# A minibinder against hydroxyacylglutathione hydrolase

The target was hydroxyacylglutathione hydrolase from Enterobacteriaceae, possibly a single domain of it: MNLISIPAFQDNYIWVLSENNGRCIIVDPGEAAPVLAAIEENQWQPEAILLTHHHQDHVGGVKQLREKFPSIVVYGPAETQDKGVTQVVGDGDRLSILGHDFPFSLRQVTH

The starting binder had 77 residues: QRRREYFTITLKSDKDAELIFLFIARYLSSDSPENKEEFVKVIEEDGVEDEDTRRVLMQMFMLVQKRRERRRRRRRQ

A model of the two together, with the target as the first chain:
């Protein structure tokens, strides 16, 4: 499994966890364009998006990615419900992603 | 030297993959000093088995902290 960081905007990163077969999860896609480019270059098959919190520079690409990949599952905490989430997750939930069982642990975002 | 390319780390064990996911979901998304201290503790105190993976994660964490510091400065303007 590989961890990839994709630069986005001037001061943000989008994270990808990918298996060697191209199956991947995208974390906090703040904009779609660099993610779509990376998917094309690497021949990835995105299965899920994980949102960690509701700020626009973490969620802004979700709509466009869902349009491109209609079956993609979007996990996110309750604060992100209106940002394109398809499955709301809470502290202590376990996520089955890429054939692994991951614990989801929520930290409160500092104001 | 980085330009416009990705950073890629190969995770060598399932334990490291789970810790990286926990780091992303819990520590990297928060802007609190407690998360900075907890992250360093988890990474240095046998949280990540591979030393090269640990080193790159510290670099990525520091980049995120610099971004958060820059956002705080812009708010003061």
């Amino acid at each position: 499994m590989n961890l990839i960081s994709i630069p986005a905007f001037q001061d943000n990163y989008i994270w990808v966890l990918s298996e060697n077969n191209g199956r991947c999860i995208i974390v906090d896609p703040g904009e779609a364009a660099p993610v779509l480019a990376a998917i094309e270059e690497n021949q990835w098959q995105p299965e899920a998006i994980l949102l960690t919190h509701h700020h626009q520079d973490h969620v802004g690409g979700v709509k466009q990615l869902r349009e491109k990949f209609p079956s993609i599952v979007v996990y996110g905490p309750a604060e992100t419900q209106d940002k394109g989430v398809t499955q709301v997750v809470g502290d202590g939930d376990r996520l089955s992603i890429l054939g692994h069982d991951f614990p989801f642990s929520l930290r409160q975002v500092t104001h | 030297q980085r330009r416009r390319e990705y950073f890629t780390i190969t995770l060598k064990s399932d334990k490291d993959a789970e810790l990286i996911f926990l780091f992303i979901a819990r520590y990297l998304s928060s802007d609190s000093p407690e998360n900075k201290e907890e992250f360093v503790k988890v990474i240095e105190e046998d949280g990540v088995e591979d030393e090269d993976t640990r080193r790159v994660l510290m670099q990525m964490f520091m980049l995120v902290q610099k971004r958060r510091e820059r956002r705080r400065r812009r708010r003061r303007q």

The site was largely made of strands. The binder's strand paired with target residues Met1 to Ser5, and its first helix lay on a hydrophobic patch including the target's Val27, Leu50, Phe102 and Phe104. Its second helix reached the target's Arg107, and its third met the target's Asp11 to Trp15.

No experiment stands behind the structures or binding outcomes described here; all were predictions. Each variant was made from the parent sequence, meaning the best design up to that point, and compared with it. Mutations were always in the binder.

## The paired strand and the first helix

The first variant had proline in place of Tyr6, phenylalanine in place of Ile9 and methionine in place of Ala25. Tyr6 had rested on the target's Ile4 and Ile6, Ile9 had paired with its Leu3, and Ala25 had touched its Phe104. The predicted result was a gain in binding, and this became the parent sequence. Pro6 made little contact, Phe9 kept the backbone pairing, and Met25 reached the target's Leu50 as well as Phe104. The longer side chain may have filled spare room, though no single mutation could be credited.

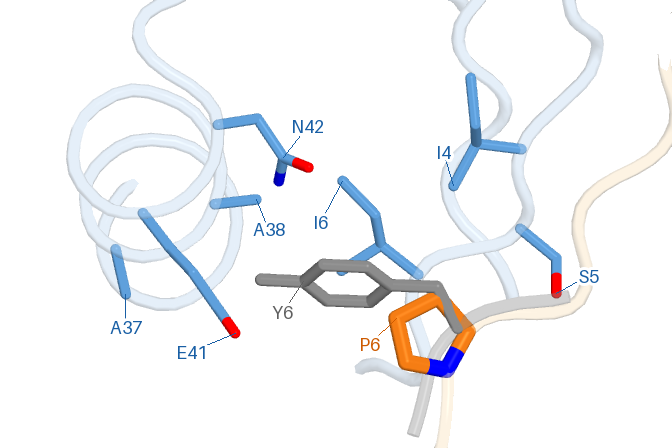
Proline in place of Tyr6 near the target's Ile4, Ser5 and Ile6, with the old side chain gray, the new one orange and target residues blue. Only one of the repeated predictions is pictured each time, with dashes for its possible hydrogen bonds; the text counts only contacts that most of the models share.

Next came lysine in place of Arg4, aspartate in place of Glu18 and tyrosine in place of Phe21. Arg4 had grazed the target's Pro7, Glu18 had lain on its Phe102 and Pro103, and Phe21 on its Ile25, Leu50 and Phe102. With these mutations, the complex was predicted to be less stable. The binder could not be placed reliably, so no new contacts could be read. A hydroxyl pushed into a hydrophobic patch was one possible cause.

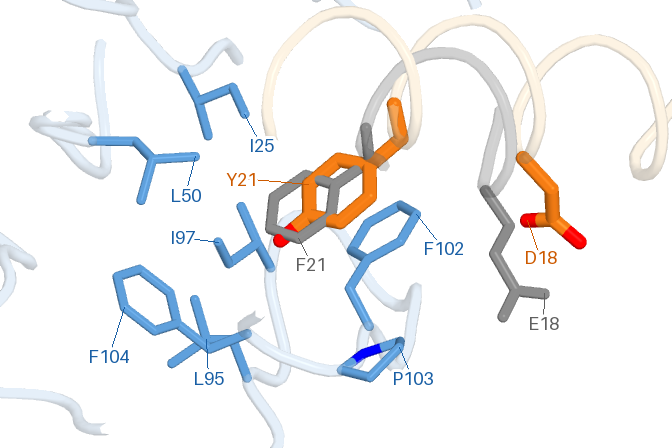
Tyrosine in place of Phe21 and aspartate in place of Glu18, with the target's Ile25, Leu50, Phe102 and Pro103.

Another variant combined proline in place of Arg3, methionine in place of Phe21 and alanine in place of Arg71. Arg3 had brushed the target's Pro7 and Gln10, Phe21 sat in the hydrophobic patch, and Arg71 had formed a salt bridge with the target's Asp57. This binder was expected to bind more tightly, and all three mutations were kept. Met21 touched the target's Leu17, Val27, Leu50 and Phe102, perhaps because a flexible chain could follow the uneven surface. Pro3 had no lasting contact, Ala71 lay against the target's Asp11, and the binder's Arg67 gained hydrogen bonds to the backbone of the target's Phe9 and Gln10.

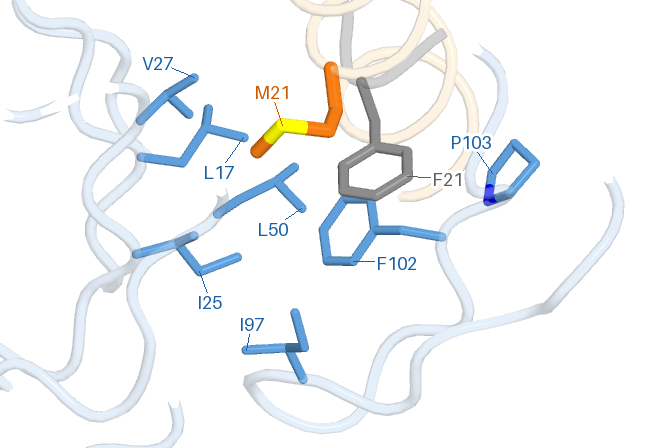
Methionine in place of Phe21, among the target's Leu17, Ile25, Val27, Leu50 and Phe102.

## Around the target's Phe9 to Trp15

Threonine in place of Phe7 was tried with glutamine in place of Ser29. Phe7 had paired with the target's Ser5, while Ser29, in the loop after the first helix, had only skimmed its Thr52, His53 and His58. Modeled binding appeared enhanced, and both mutations were carried forward. Thr7 preserved the pairing, and Gln29 hydrogen-bonded to the target's Trp15, Asp28 and Tyr13 backbone. A longer amide that both donates and accepts hydrogen bonds plausibly reached partners that serine could not, although it was not tested alone.

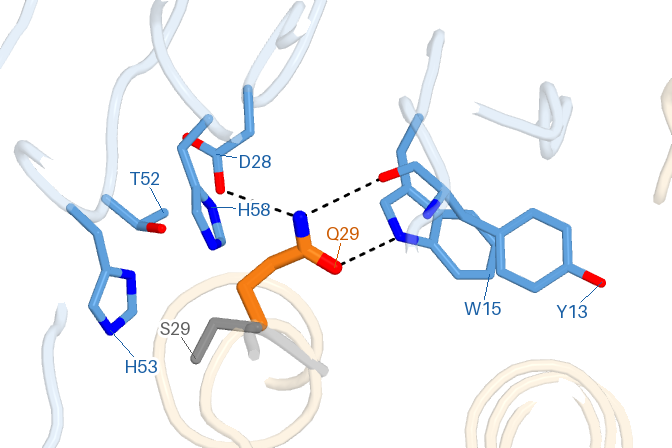
Glutamine in place of Ser29, with the target's Tyr13, Trp15, Asp28 and Thr52.

The next variant had only lysine in place of Arg67. This third-helix arginine had lain along the target's Pro7 and Gln10 to Tyr13, hydrogen-bonding to the backbone of Phe9 and Asn12. The mutation appeared to impair binding in the model and was dropped. Lys67 touched only the target's Asp11 and Asn12, with a hydrogen bond to the latter. Since the charge was unchanged, the loss probably reflected arginine's broad guanidinium group, which can engage several carbonyls at once.

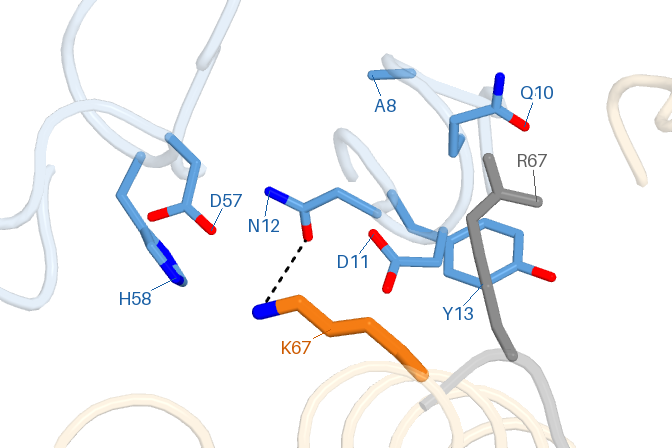
Lysine in place of Arg67, beside the target's Gln10, Asp11, Asn12 and Tyr13.

## The hydrophobic patch and its border

Glutamine in place of Met25 changed a first-helix residue that had been resting on the target's Thr52 and Phe104. The computed result was a gain over the parent sequence, and the mutation was adopted. Gln25 lay against the target's Leu50 and hydrogen-bonded to the backbone of its Pro103 and Ser105. The position apparently straddled a boundary, where glutamine's carbon stem could cover a hydrophobic surface while its amide satisfied backbone groups.

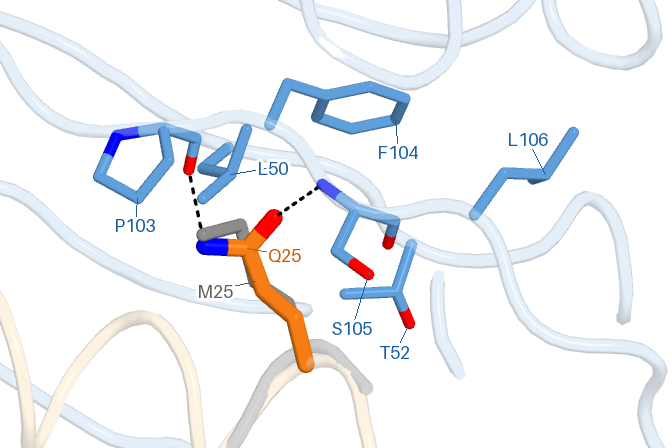
Glutamine in place of Met25, with the target's Leu50, Pro103, Phe104 and Ser105.

One helical turn away, phenylalanine in place of Met21 restored the original residue. Methionine had been touching the target's Leu17, Ile25, Val27 and Phe102. The resulting complex was predicted to be less stable, so methionine stayed. Phe21 reached the target's Leu50 but lost Leu17. This isolated change suggested that a pliable side chain fitted better here than a rigid ring.

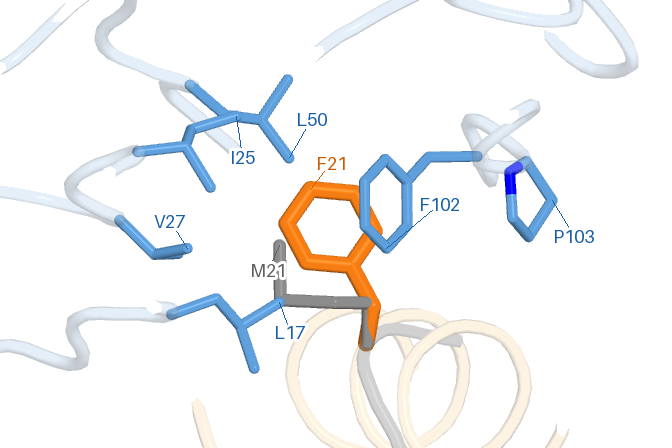
Phenylalanine in place of Met21, among the target's Leu17, Ile25, Val27, Leu50 and Phe102.

## The third helix and the middle of the first

Aspartate in place of Arg4, phenylalanine in place of Leu57 and lysine in place of Arg67 were introduced together. Arg4 had been just within reach of the target's Pro7, Leu57 had no regular partner, and Arg67 had gripped the stretch around the target's Asn12. The variant was expected to bind less tightly and was discarded. Asp4 settled on the target's Pro7, and Phe57 remained out of contact. Lys67 still hydrogen-bonded to target backbone, at Phe9 and Gln10, while the binder's Asn35 lost its bond to the target's Arg107. These shifts did not single out a cause.

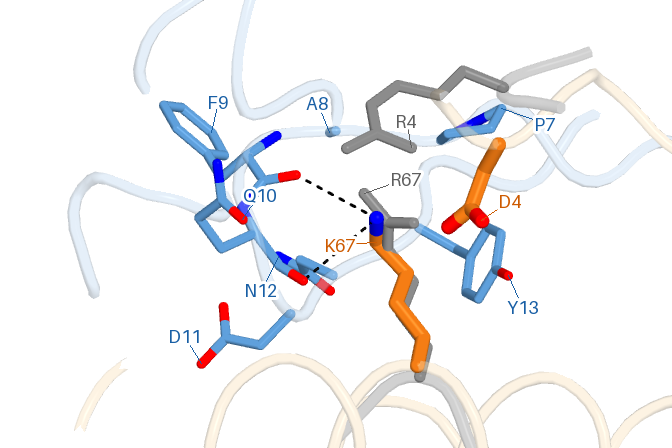
Lysine in place of Arg67 and aspartate in place of Arg4, with the target's Pro7 to Tyr13.

Valine in place of Leu22 was paired with methionine in place of Gln25. Leu22 had touched the target's Pro103, and Gln25 had bonded to the backbone there and at Ser105. Predicted binding appeared diminished, and neither mutation was kept. Val22 held its contact, but Met25 returned to the target's Thr52 and Phe104 without hydrogen bonds, consistent with the earlier preference for glutamine.

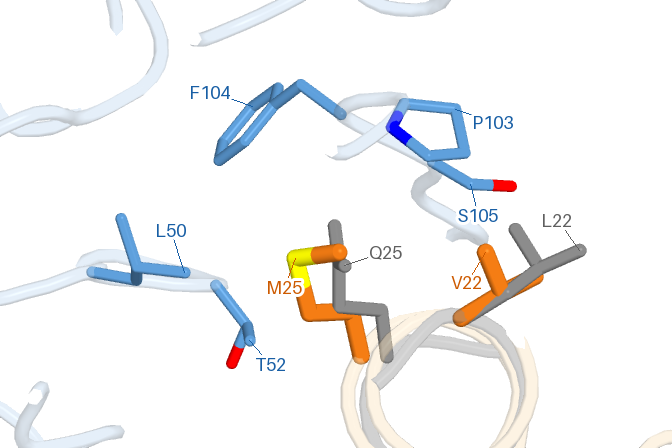
Methionine in place of Gln25 and valine in place of Leu22, near the target's Thr52, Pro103, Phe104 and Ser105.

## Between the target's Trp15 and Arg107

A further variant carried aspartate in place of Gln29, aspartate in place of Glu38 and valine in place of Met60. Gln29 had bonded to the target's Tyr13, Trp15 and Asp28, Glu38 had formed a salt bridge with its Arg107, and Met60 had covered its Leu3 and Trp15. The combination appeared to impair modeled binding severely and was rejected. Asp29 took over the salt bridge but gave up glutamine's hydrogen bonds, Asp38 lost contact, and Val60 kept only the target's Trp15. Each side chain was shorter than its predecessor, so lost reach was a likely common theme.

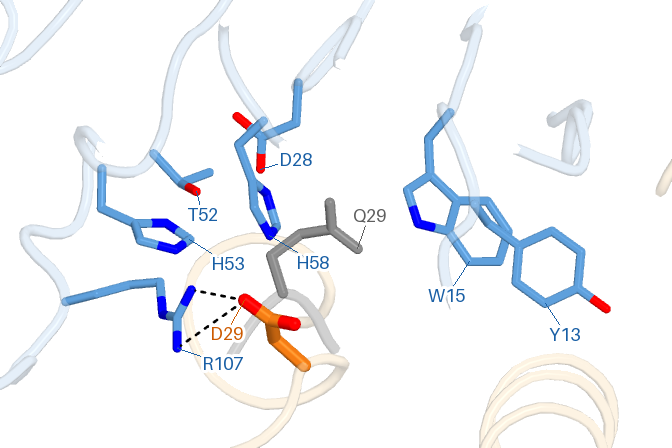
Aspartate in place of Gln29, with the target's Tyr13, Trp15, Asp28 and Arg107.

Phenylalanine in place of Gln25 came with valine in place of Arg26. Gln25 had bonded to target backbone, and Arg26 had bonded to the target's Ser105 while lying against the like-charged Arg107. The prediction was a large loss relative to the parent sequence, which was retained. Phe25 contacted the target's Leu50, Leu95 and Phe104, and Val26 scarcely reached its Ser105. Extra hydrophobic contact and the removal of a like charge apparently could not repay the lost hydrogen bonds.

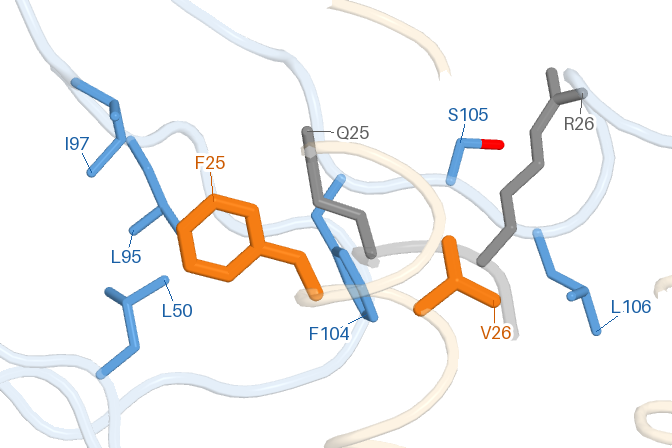
Phenylalanine in place of Gln25 and valine in place of Arg26 near the target's Leu50, Leu95, Phe104 and Ser105, with the old binder laid onto the new pose.

## The amino-terminal loop, the strand and the helices

Lysine in place of Glu5 accompanied methionine in place of Gln25 and lysine in place of Arg67. Glu5 had merely brushed the target's Pro7, whereas the other two had bonded to target backbone on separate parts of the site. This complex was computed to be much less stable, and the variant was set aside. Lys5 stayed peripheral, Met25 made only nonpolar contacts, and Lys67 retreated to the target's Asp11 and Asn12. Weakening both polar anchors probably explained the size of the loss.

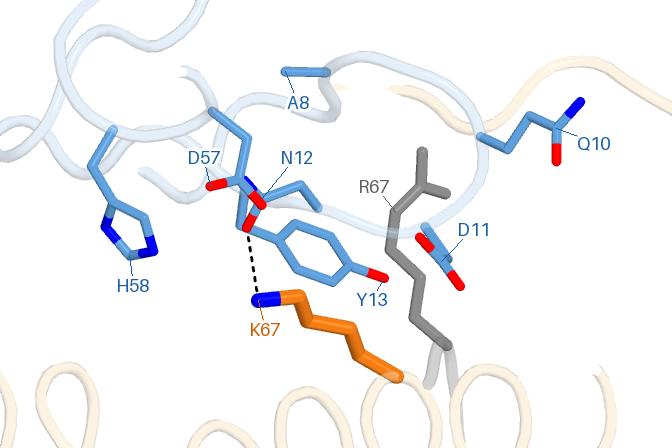
Lysine in place of Arg67, with the target's Gln10, Asp11, Asn12 and Tyr13.

Then came glutamine in place of Thr7, methionine in place of Gln25 and threonine in place of Asn35. Thr7 had paired with the target's Ser5, Gln25 had bonded to its Pro103 and Ser105, and Asn35 to its Arg107. The binder was predicted to hold the target less tightly, so the parent sequence stood. Gln7 maintained the pairing, which runs through backbone atoms. Met25 and Thr35 both lost their hydrogen bonds, and either could have contributed.

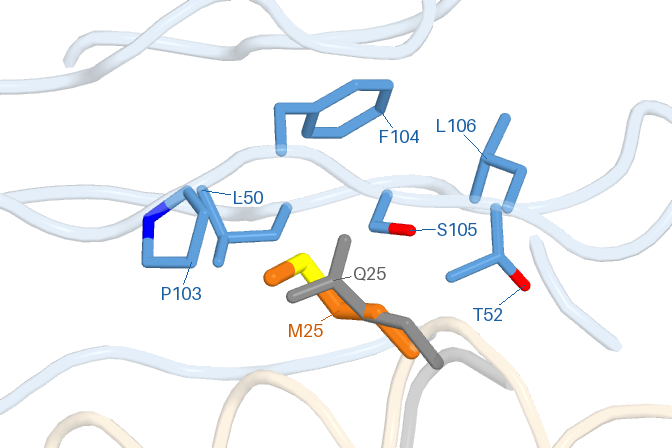
Methionine in place of Gln25, near the target's Leu50, Thr52 and Pro103 to Ser105.

Lysine in place of Glu5 was also examined alone, at a loop position that had only grazed the target's Pro7. Computed binding appeared essentially unaffected, and the parent sequence was kept. Lys5 made the same glancing contact. Tolerance of a charge reversal suggested that this position contributed little.

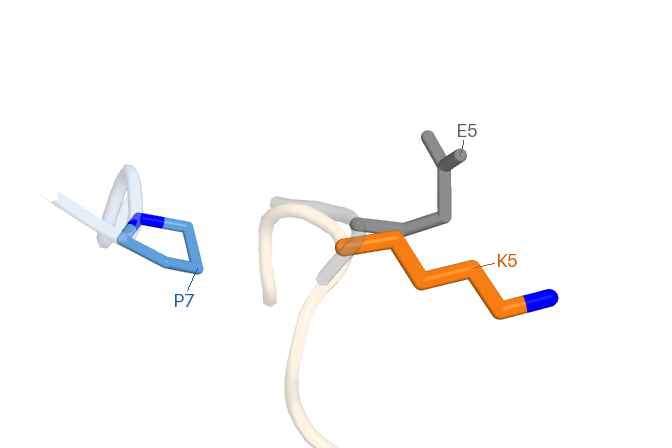
Lysine in place of Glu5, next to the target's Pro7.

Another variant had leucine in place of Phe9, lysine in place of Tyr27 and glycine in place of Arg67. Phe9 had paired with and rested on the target's Leu3, Tyr27 had skimmed its Arg107, and Arg67 had bonded to its Phe9 and Asn12. These mutations appeared to weaken predicted binding and were not kept. Leu9 preserved the strand contacts, Lys27 had no partner, and Gly67 hardly touched the target. The missing arginine was the likeliest cause, although the binder's Arg4 picked up bonds to the backbone of the target's Phe9 and Gln10, perhaps softening the loss.

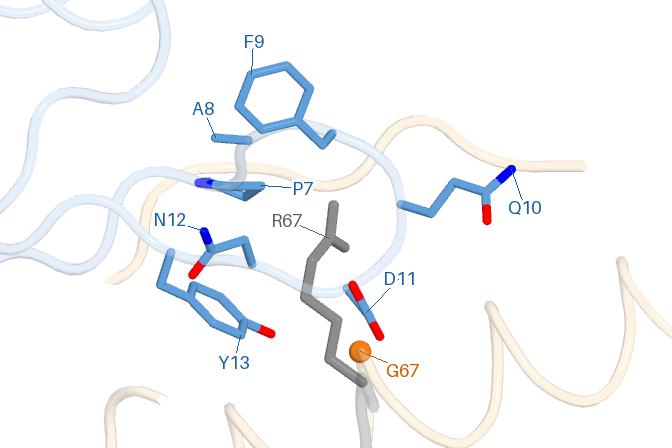
Glycine in place of Arg67, beside the target's Pro7 to Tyr13.

## The two flanks of the site

Valine in place of Leu22 was combined with lysine in place of Arg67. Leu22 had lain on the target's Pro103, and Arg67 along its Pro7 to Tyr13. The predicted result was a loss of binding, leaving the parent sequence unchanged. Val22 again kept its contact. Lys67 bonded to the backbone of the target's Phe9 but not Asn12, which suggested an incomplete imitation of arginine.

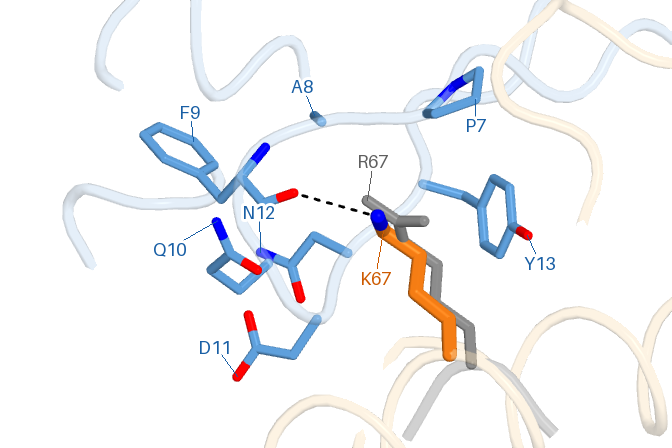
Lysine in place of Arg67, with the target's Phe9, Gln10, Asp11, Asn12 and Tyr13.

Lysine in place of Arg67 was then tried alone, now with Gln25 in the parent sequence. The arginine had been bonding to the backbone of the target's Phe9 and Asn12. The modeled complex was far less stable, and arginine stayed. Lys67 touched the target's Asp11 and Tyr13 and made no hydrogen bond. Lysine's contacts, and the size of the penalty, varied between variants, but it did not seem able to reproduce arginine's hold.

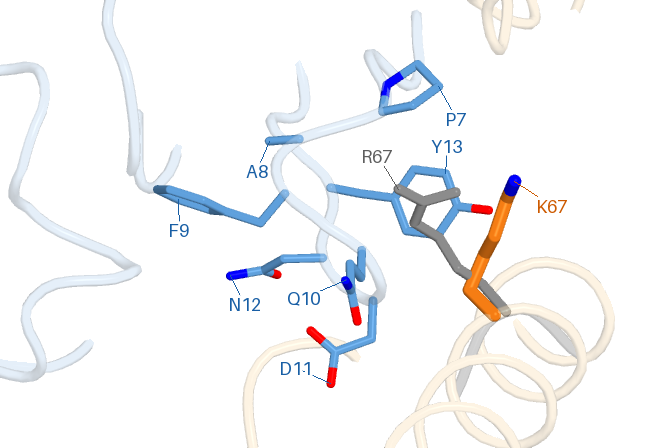
Lysine in place of Arg67, near the target's Phe9, Asp11, Asn12 and Tyr13.

On the other flank, glutamine in place of Glu18 removed a charge from a residue resting on the target's Phe102. The binder was expected to bind less tightly, and the mutation was dropped. Gln18 kept that contact and added a hydrogen bond to the backbone of the target's Asp101, while the binder's Gln29 lost touch with the target's Thr52. The contacts did not clearly explain the result.

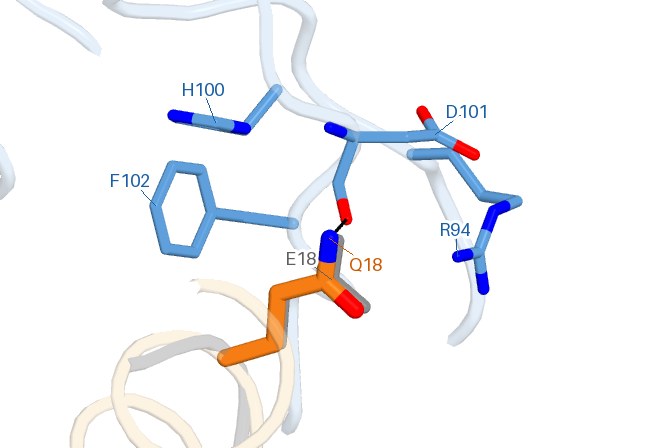
Glutamine in place of Glu18, with the target's Arg94, His100, Asp101 and Phe102.

Tryptophan in place of Tyr27 was joined by lysine in place of Arg67 and histidine in place of Arg75. Tyr27 and Arg75 had lightly touched the target's Arg107 and Asp11, respectively, and Arg67 had bonded to its Phe9 and Asn12. Binding appeared diminished in the prediction, and the variant was not adopted. Trp27 and His75 found no lasting partners, and Lys67 bonded only to the backbone of the target's Asn12. Losing the arginine at position 67 again probably contributed.

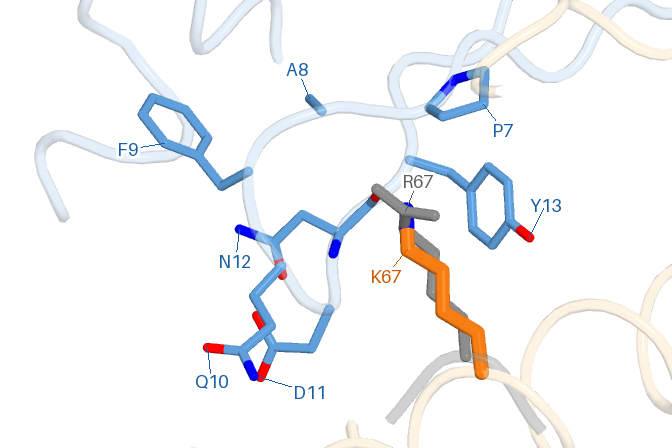
Lysine in place of Arg67, alongside the target's Pro7 to Tyr13.

## What the target wanted from a binder

The best design overall carried Pro3, Pro6, Thr7, Phe9, Met21, Gln25, Gln29 and Ala71. It was predicted to bind far better than the starting binder, with a confidently modeled interface: QRPREPTTFTLKSDKDAELIMLFIQRYLQSDSPENKEEFVKVIEEDGVEDEDTRRVLMQMFMLVQKRRERARRRRRQ

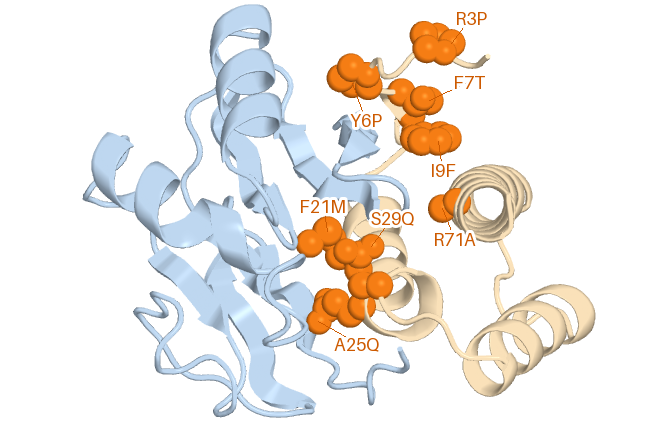
The whole final complex, with the target pale blue, the binder pale orange and the side chains that differ from the start as orange spheres.

The predictions favored a strand paired with the target's Met1 to Ser5, where the backbone bonds survived different side chains at binder positions 7 and 9. Over the hydrophobic patch they favored flexible methionine at position 21, with the binder's Ile24, Leu28, Met60 and Val64 gathered around the target's Trp15.

Around that core, they favored long polar side chains: glutamine at position 25 for the backbone of the target's Pro103 and Ser105, and arginine at 67 for the backbone of its Phe9 and Asn12. Glutamate at 18 was also preferred to glutamine, for unclear reasons. The binder's Gln29, bonded to the target's Tyr13, Trp15 and Asp28, and its Arg26, Asn35 and Glu38 near the target's Arg107 looked worth keeping, though they were only ever changed alongside other residues.

The predictions argued against aromatic rings at position 21, hydrophobic replacements for Gln25, shorter side chains at 29, 38 and 60 together and, most consistently, lysine as a stand-in for Arg67.